Side-chain edits in a minibinder against a DinB-like protein

The target is a DinB-like domain-containing protein from Bacillales. Its site combines a helical surface with adjoining loops, and the binder is a 69-residue minibinder. No binding was measured; all structures and outcomes are computed predictions.

Target sequence: MKTTIFEELINIRAQTLGKLEGLTEELADRIPAGFRNNIRWHLGHIYFVTDYLALSQLNIPLHLPEGFTDRFVSGKSPLDTYPASLPNPTLPELKTLLTEQLDRIRKQYPMDRLNENVAAINTSTGLALVTPEQSLRYNLYHEGLHFGILSTYKRLLSQE

Starting binder: QKLSAEELKAKVKARAEKYKKEMKKAGASPSMIEALGSFFQEFGKQVDPDADVDEVLEMLYREFLEMQQ

Modelled complex:
């Protein structure tokens, strides 16, 4: 019996959500020594990149709360200066967003377009993602890497 | 002085190559060596360019090895 790509994405997301266990707002904001971001940033980044990779090439509107593009895209940091009025999600808000995201995407996802040629998304690894299938597969890899970073951050912060 | 983004990227790449060679000498599988490369490429973006980058990268290597056990 073959596992579908959405089943794989949902399984990895369950692992990410498991890392919220025991997490406080204070701990999510701490920046481990030697690094430039925090757990809150990585959770927002996972959410942003998943919506972007799944939906942008299909011209389906992203569901990004106010502030997500400003705060959680590659190159941004919690150390950057943001207007006081720009929302920064709480852990309950991130948990809700991350819990609901993949079911929302799956319900609207046009599976018959999975292998359609689309405008490329160029990855930092040099790979050009030119079908929605490639982009979903890359997101599986991408969330897995950030899950590893979350795990490492939790270990480092427990030792401080 | 703070490293530029390109200097940091180059330093991370050089360290990853060093650690790949060490892992190969220690008998690590090709898939584990490839995983180190991916881990360092993504994790390197999270490093503070003002930190002692070599020390941070050494610590990341130890964390990677521990995760594999």
């Amino acid at each position: 019996m073959k596992t579908t790509i959405f089943e794989e994405l949902i399984n990895i997301r369950a692992q990410t959500l498991g890392k919220l266990e025991g997490l406080t707002e204070e701990l999510a904001d701490r920046i481990p020594a030697g690094f430039r971001n925090n757990i809150r940033w990585h959770l927002g980044h996972i959410y942003f990149v998943t919506d972007y990779l799944a939906l942008s090439q299909l011209n389906i509107p992203l569901h990004l709360p106010e502030g997500f593009t400003d705060r959680f895209v590659s190159g941004k940091s919690p150390l950057d200066t943001y207007p006081a009025s720009l929302p920064n999600p709480t852990l309950p808000e991130l948990k809700t967003l991350l819990t609901e995201q993949l079911d929302r995407i799956r319900k609207q996802y046009p599976m018959d377009r999975l292998n359609e040629n689309v405008a490329a998304i160029n990855t930092s690894t040099g790979l050009a993602l030119v079908t929605p299938e490639q982009s979903l597969r890359y997101n599986l890899y991408h969330e897995g890497l950030h899950f590893g970073i979350l795990s490492t951050y939790k270990r480092l912060l427990s030792q401080e | 002085q703070k490293l530029s983004a390109e200097e940091l990227k180059a330093k991370v790449k050089a360290r990853a190559e060093k650690y790949k060679k060490e892992m190969k000498k220690a008998g690590a599988s090709p898939s584990m060596i490839e995983a180190l490369g991916s881990f360092f490429q993504e994790f390197g973006k999270q490093v503070d360019p003002d930190a002692d980058v070599d020390e941070v990268l050494e610590m990341l290597y130890r964390e990677f090895l521990e995760m594999q056990q």

Initially, the binder's second helix lies against target Tyr141, Leu145, His146 and Ile149. The following loop runs along target Gly34 and Phe35, and the third helix reaches target Thr152, Arg155 and Leu156. Each variant edits the parent, the best binder so far.

A first pass, serine 38 to aspartate with glutamate 42 to aspartate, seems to hurt predicted binding greatly. In the parent's second helix, Ser38 hydrogen-bonds to target Tyr141, and Glu42 to target His146. The variant cannot be placed reliably, so its contacts are unknown and neither edit can be singled out.

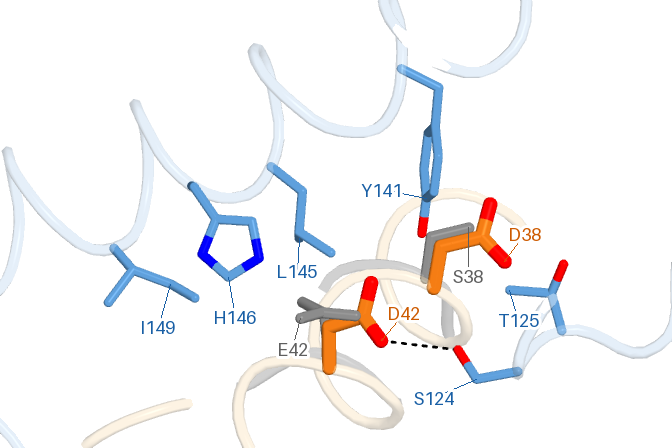
Binder edits Ser38 to Asp and Glu42 to Asp near target Tyr141 and His146, with old side chains gray, new ones orange and target residues blue. In every panel, a dashed line is a polar contact in that particular model; some don't hold up in repeat predictions, and the text doesn't count them.

For serine 38 to glycine with phenylalanine 43 to alanine, the predicted call is better. Gly38 gives up the bond to target Tyr141, and Ala43 keeps only Ile149 of the target residues that surrounded the ring. Binder Phe39 and Glu42 gain contact with Ile149, suggesting that smaller side chains let the helix settle differently. Both edits are carried forward.

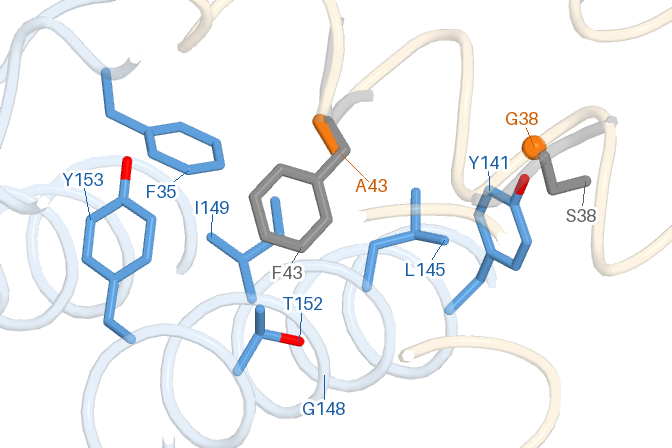
Binder edits Ser38 to Gly and Phe43 to Ala, with target Phe35, Tyr141 and Ile149.

The form with glutamine 46 to tyrosine and aspartate 48 to methionine is predicted to grip far less tightly. Tyr46, ending the second helix, trades a hydrogen bond to target Asn37 for contact with Trp41, His146 and Ile149. In the binder loop, Met48 adds target Arg36, while binder Val56 loses target Gly34. These mostly expanded contacts do not explain the decline.

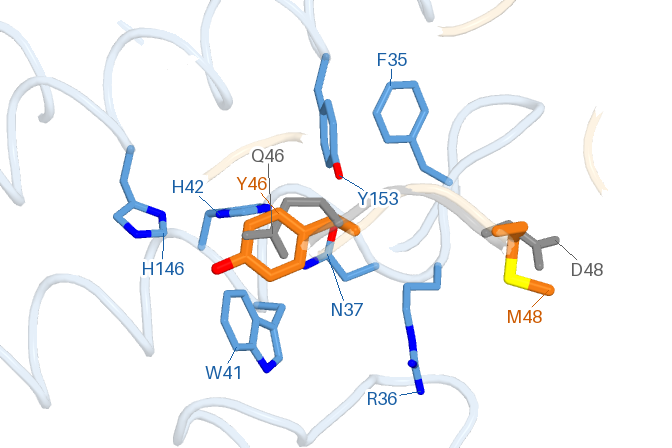
Binder edits Gln46 to Tyr and Asp48 to Met, with target Arg36, Asn37 and Trp41.

With aspartate 48 to serine alone, modelled binding drops sharply. Ser48 keeps the backbone hydrogen bond to target Gly34 but otherwise touches only Phe35, and binder Phe39 and Glu42 lose target Ile149. This loop side chain may help position the neighbouring helix.

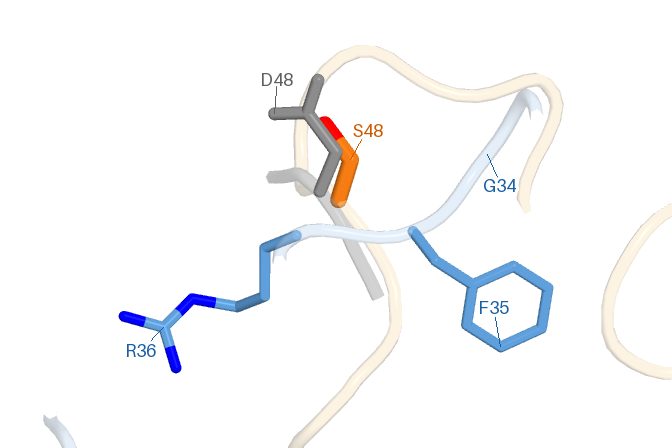
Binder edit Asp48 to Ser, with target Gly34, Phe35 and Arg36.

Phenylalanine 39 to serine with glutamate 66 to tyrosine seems to hurt predicted binding severely. The parent's Phe39 covers target Gly148 and Ile149, whereas its Glu66, in the third helix, only grazes target Arg155. No dependable arrangement emerges. Loss of the hydrophobic ring is a plausible but unisolated cause.

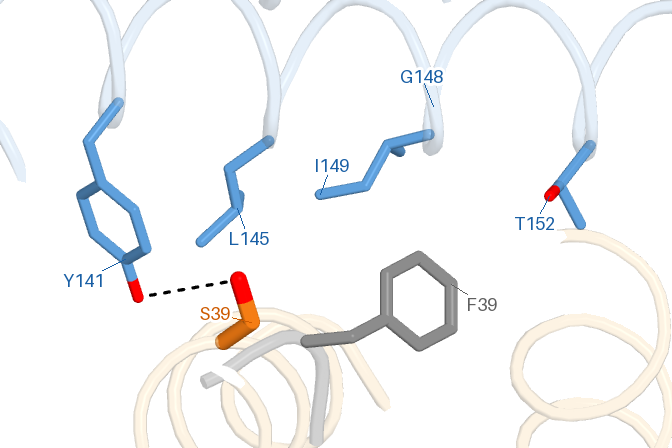
Binder edit Phe39 to Ser, with target Gly148 and Ile149.

For glutamine 41 to leucine with glutamine 46 to aspartate, the computed verdict is better. Leu41, in the second helix, loses a hydrogen bond to the backbone of target Ser124 and only brushes Thr125. Asp46 keeps the bonds to target Arg36 and Asn37 and adds one to His42, a suitable partner for a carboxylate. That bond may contribute, and both edits enter the parent.

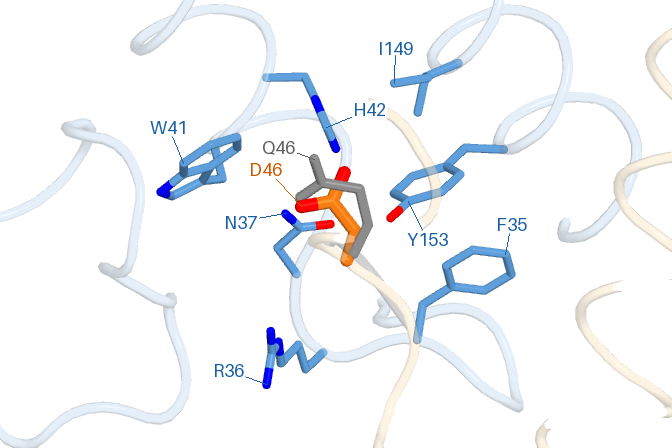
Binder edit Gln46 to Asp, with target Arg36, Asn37 and His42.

The glutamate 63 to glycine form is expected to hold the target far less tightly. The salt bridge to target Arg155 disappears, contact with Thr152 fades, and binder Met59 loses target Phe35. Glycine removes the charge and may also loosen the third helix.

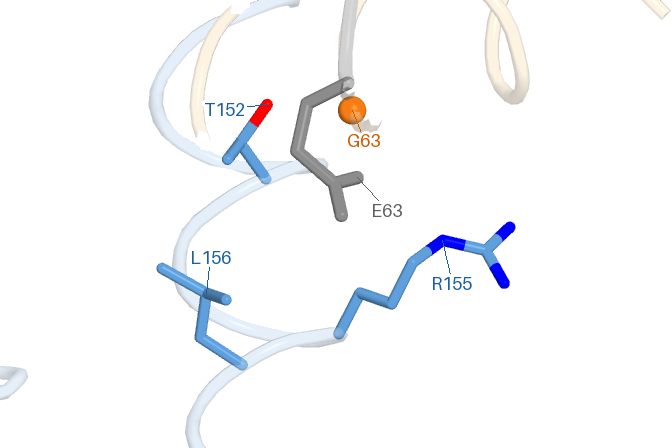
Binder edit Glu63 to Gly, with target Thr152 and Arg155.

With glutamate 42 to serine, lysine 45 to tryptophan, aspartate 46 to valine and leucine 60 to valine, modelled binding falls steeply. The first three replace side chains that hydrogen-bond to target His146, Ser124, Asn37 and His42, and the fourth shortens one resting on target Phe35. The placement is too uncertain to apportion the loss.

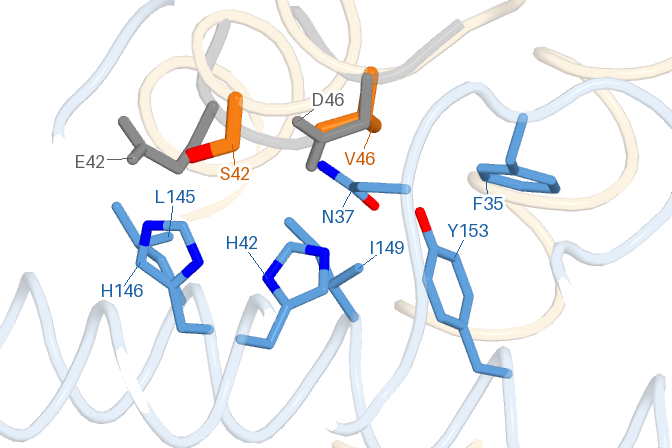
Binder edits Glu42 to Ser and Asp46 to Val, with target Asn37, His42 and His146.

Alanine 43 to serine appears to hurt predicted binding. Ser43 still touches target Ile149, but binder Asp46 loses its bond to target His42. A hydroxyl probably suits this hydrophobic contact less well than a plain methyl group.

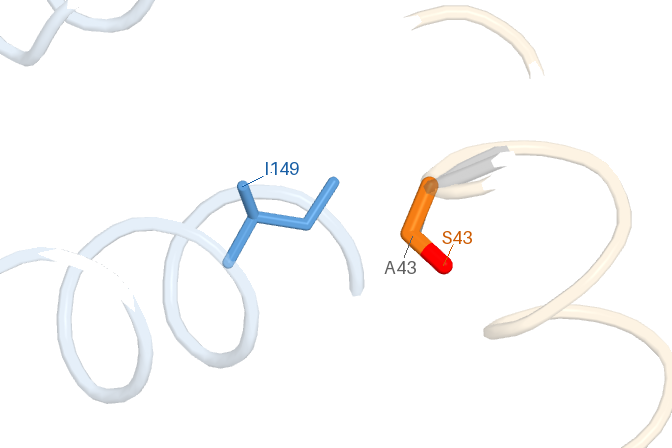
Binder edit Ala43 to Ser, with target Ile149.

For glutamate 42 to serine with leucine 60 to arginine, the predicted call is much worse. Serine is probably too short to reproduce the contacts with target Leu145, His146 and Ile149, and arginine replaces a nonpolar partner of target Phe35 with a charge. The variant has no reliable placement, so either could be responsible.

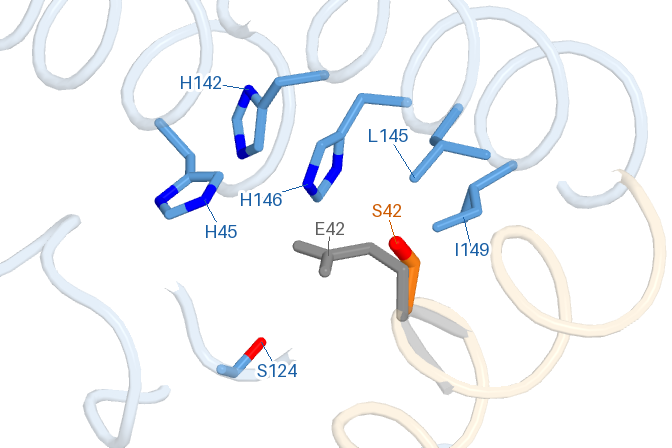
Binder edit Glu42 to Ser, overlaid on the parent's pose, with target Leu145, His146 and Ile149.

The form with aspartate 48 to lysine and methionine 67 to serine is computed to grip far more weakly. Lys48 retains the loop contacts and adds target Arg36, bringing like charges together. Ser67, in the third helix, loses methionine's contact with target Gly148. Repulsion and lost packing are both possible explanations.

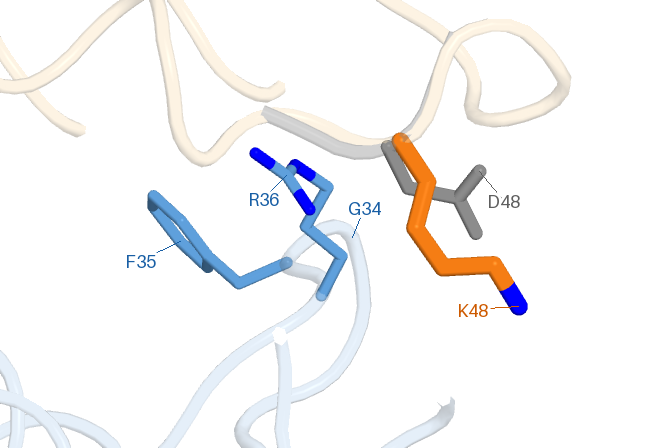
Binder edit Asp48 to Lys, with target Gly34, Phe35 and Arg36.

With aspartate 46 to tyrosine, modelled binding rises. The backbone bond to target Arg36 persists, while the side-chain bonds give way to ring contacts with target Asn37, Trp41, His42, His146 and Ile149. Broad packing in this aromatic-rich patch apparently outweighs them, and Tyr46 is kept. The earlier decline with tyrosine may therefore reflect its companion Met48 or the different parent.

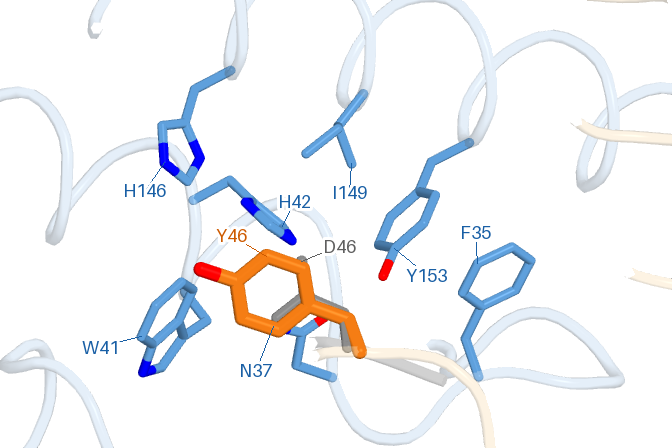
Binder edit Asp46 to Tyr, with target Trp41, His42, His146 and Ile149.

Tyrosine 46 to aspartate with leucine 60 to isoleucine seems to weaken predicted binding. Asp46 recovers its hydrogen bonds but loses target Trp41, His146 and Ile149, while Ile60 still meets target Phe35. The result is consistent with a preference for the ring.

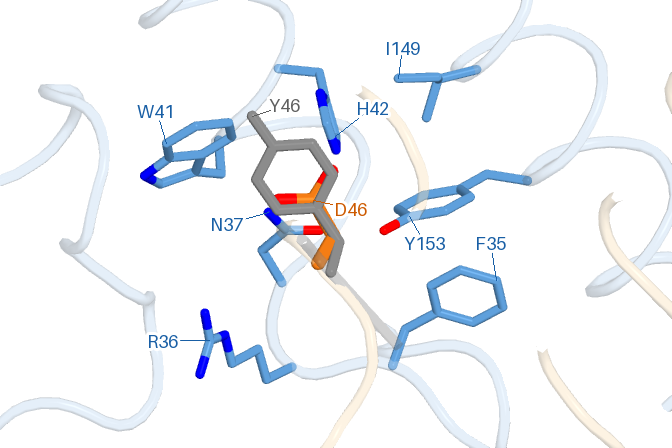
Binder edit Tyr46 to Asp, with target Asn37, Trp41 and His42.

For glutamate 63 to aspartate with glutamate 66 to aspartate, the computed verdict is little difference. Asp63 preserves the salt bridge to target Arg155 and adds a hydrogen bond to Thr152. Asp66 loses the bridge to Arg155 that Glu66 forms in this parent, suggesting that one acidic partner can suffice. The parent is unchanged.

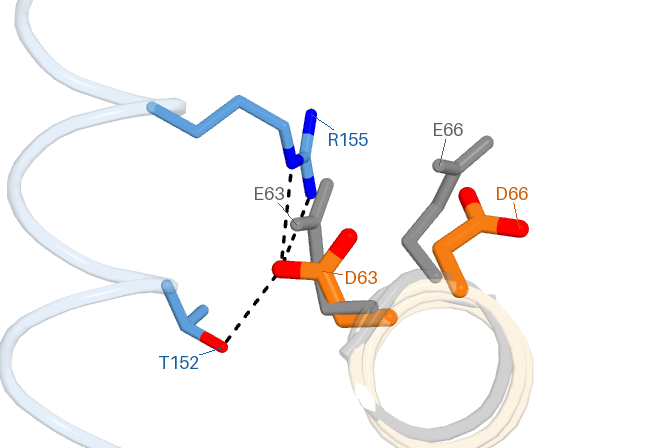
Binder edits Glu63 to Asp and Glu66 to Asp, with target Thr152 and Arg155.

The form with phenylalanine 39 to aspartate and methionine 59 to arginine is predicted to hold less tightly. Asp39 loses target Gly148 and Ile149. Arg59, in the third helix, keeps target Leu156 and bonds to the backbone of Ala33, but binder Leu60 loses target Phe35. The new polar contacts may not repay the lost hydrophobic ones.

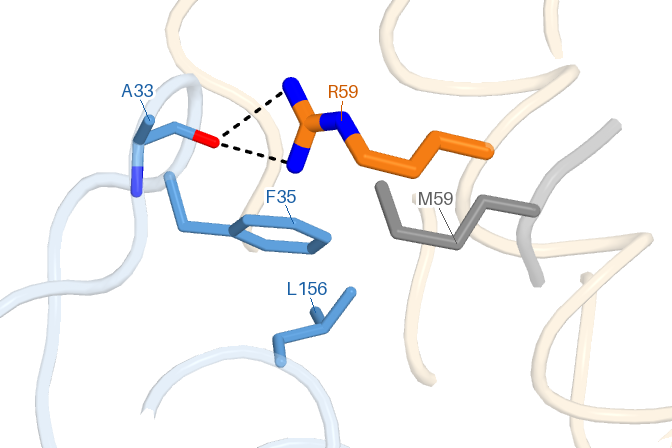
Binder edit Met59 to Arg, with target Ala33, Phe35 and Leu156.

With aspartate 48 to asparagine, methionine 59 to leucine, leucine 60 to isoleucine and glutamate 66 to tyrosine, modelled binding rises. Asn48, similar in shape to aspartate, keeps target Gly34 and Phe35 but loses Arg36. Leu59 and Ile60 retain target Leu156 and Phe35, respectively. Tyr66 lies against target Arg155 in place of a salt bridge, and binder Glu63 gains target Leu156. All four edits are carried forward, with no single one creditable.

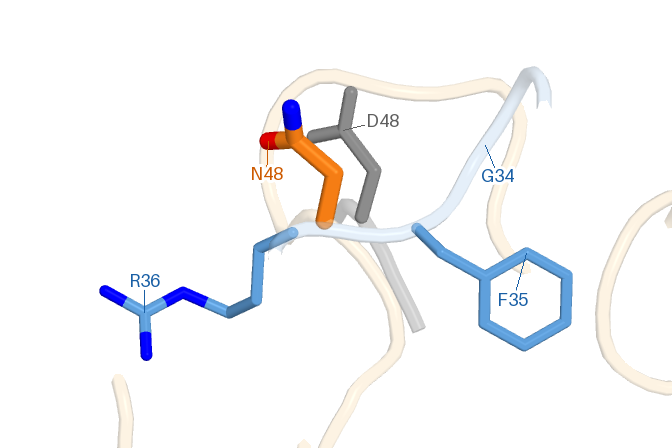
Binder edit Asp48 to Asn, with target Gly34, Phe35 and Arg36.

Lysine 45 to aspartate with tyrosine 46 to glutamine seems to hurt predicted binding greatly. Asp45 swaps the hydrogen bond to target Ser124 for a backbone bond to Arg36. Gln46 bonds to target Asn37 but loses His146 and Ile149. Both losses of reach may matter.

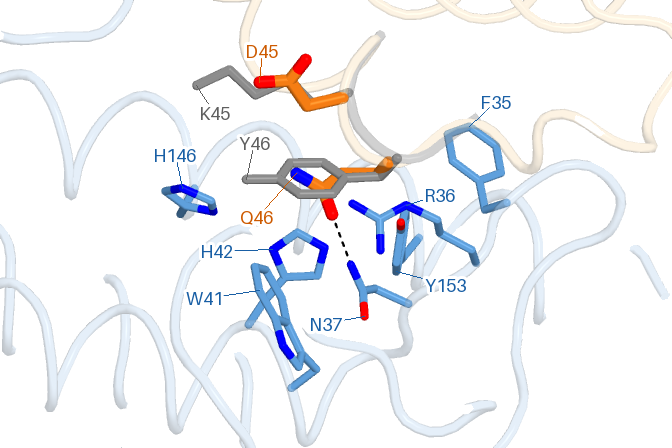
Binder edits Lys45 to Asp and Tyr46 to Gln, with target Arg36, Asn37 and His146.

The best design carries Gly38, Leu41, Ala43, Tyr46, Asn48, Leu59, Ile60 and Tyr66. It is predicted to bind far better than the start, with a confidently modelled interface.

Final binder: QKLSAEELKAKVKARAEKYKKEMKKAGASPSMIEALGGFFLEAGKYVNPDADVDEVLELIYREFLYMQQ

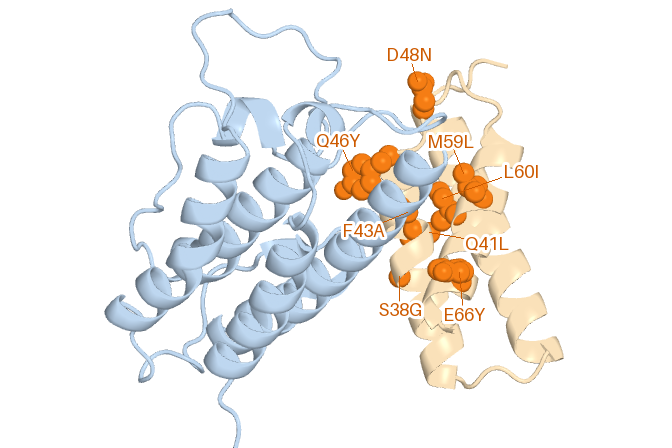
The final complex, with the target pale blue, the binder pale orange and side chains that differ from the start as orange spheres.

In the binder's second helix, the predictions favor phenylalanine at 39 and a small nonpolar residue at 43 against target Ile149, glutamate at 42 for target His146, and lysine at 45 for target Ser124. Tyrosine at 46 fills the patch around target Trp41 and His42. Evidence for 39, 42 and 45 comes only from combined edits. Binder position 48 favors asparagine or aspartate beside target Gly34 and Phe35.

In the third helix, the predictions favor aliphatic residues at 59 and 60 against target Leu156 and Phe35, and an acid at 63 for target Arg155, with tyrosine accommodated at 66. The clearest edits to avoid are serine at 43 or 48 and glycine at 63. Variants that shorten Glu42, make 39 polar, or put long side chains at 48 are also consistently predicted to bind less well.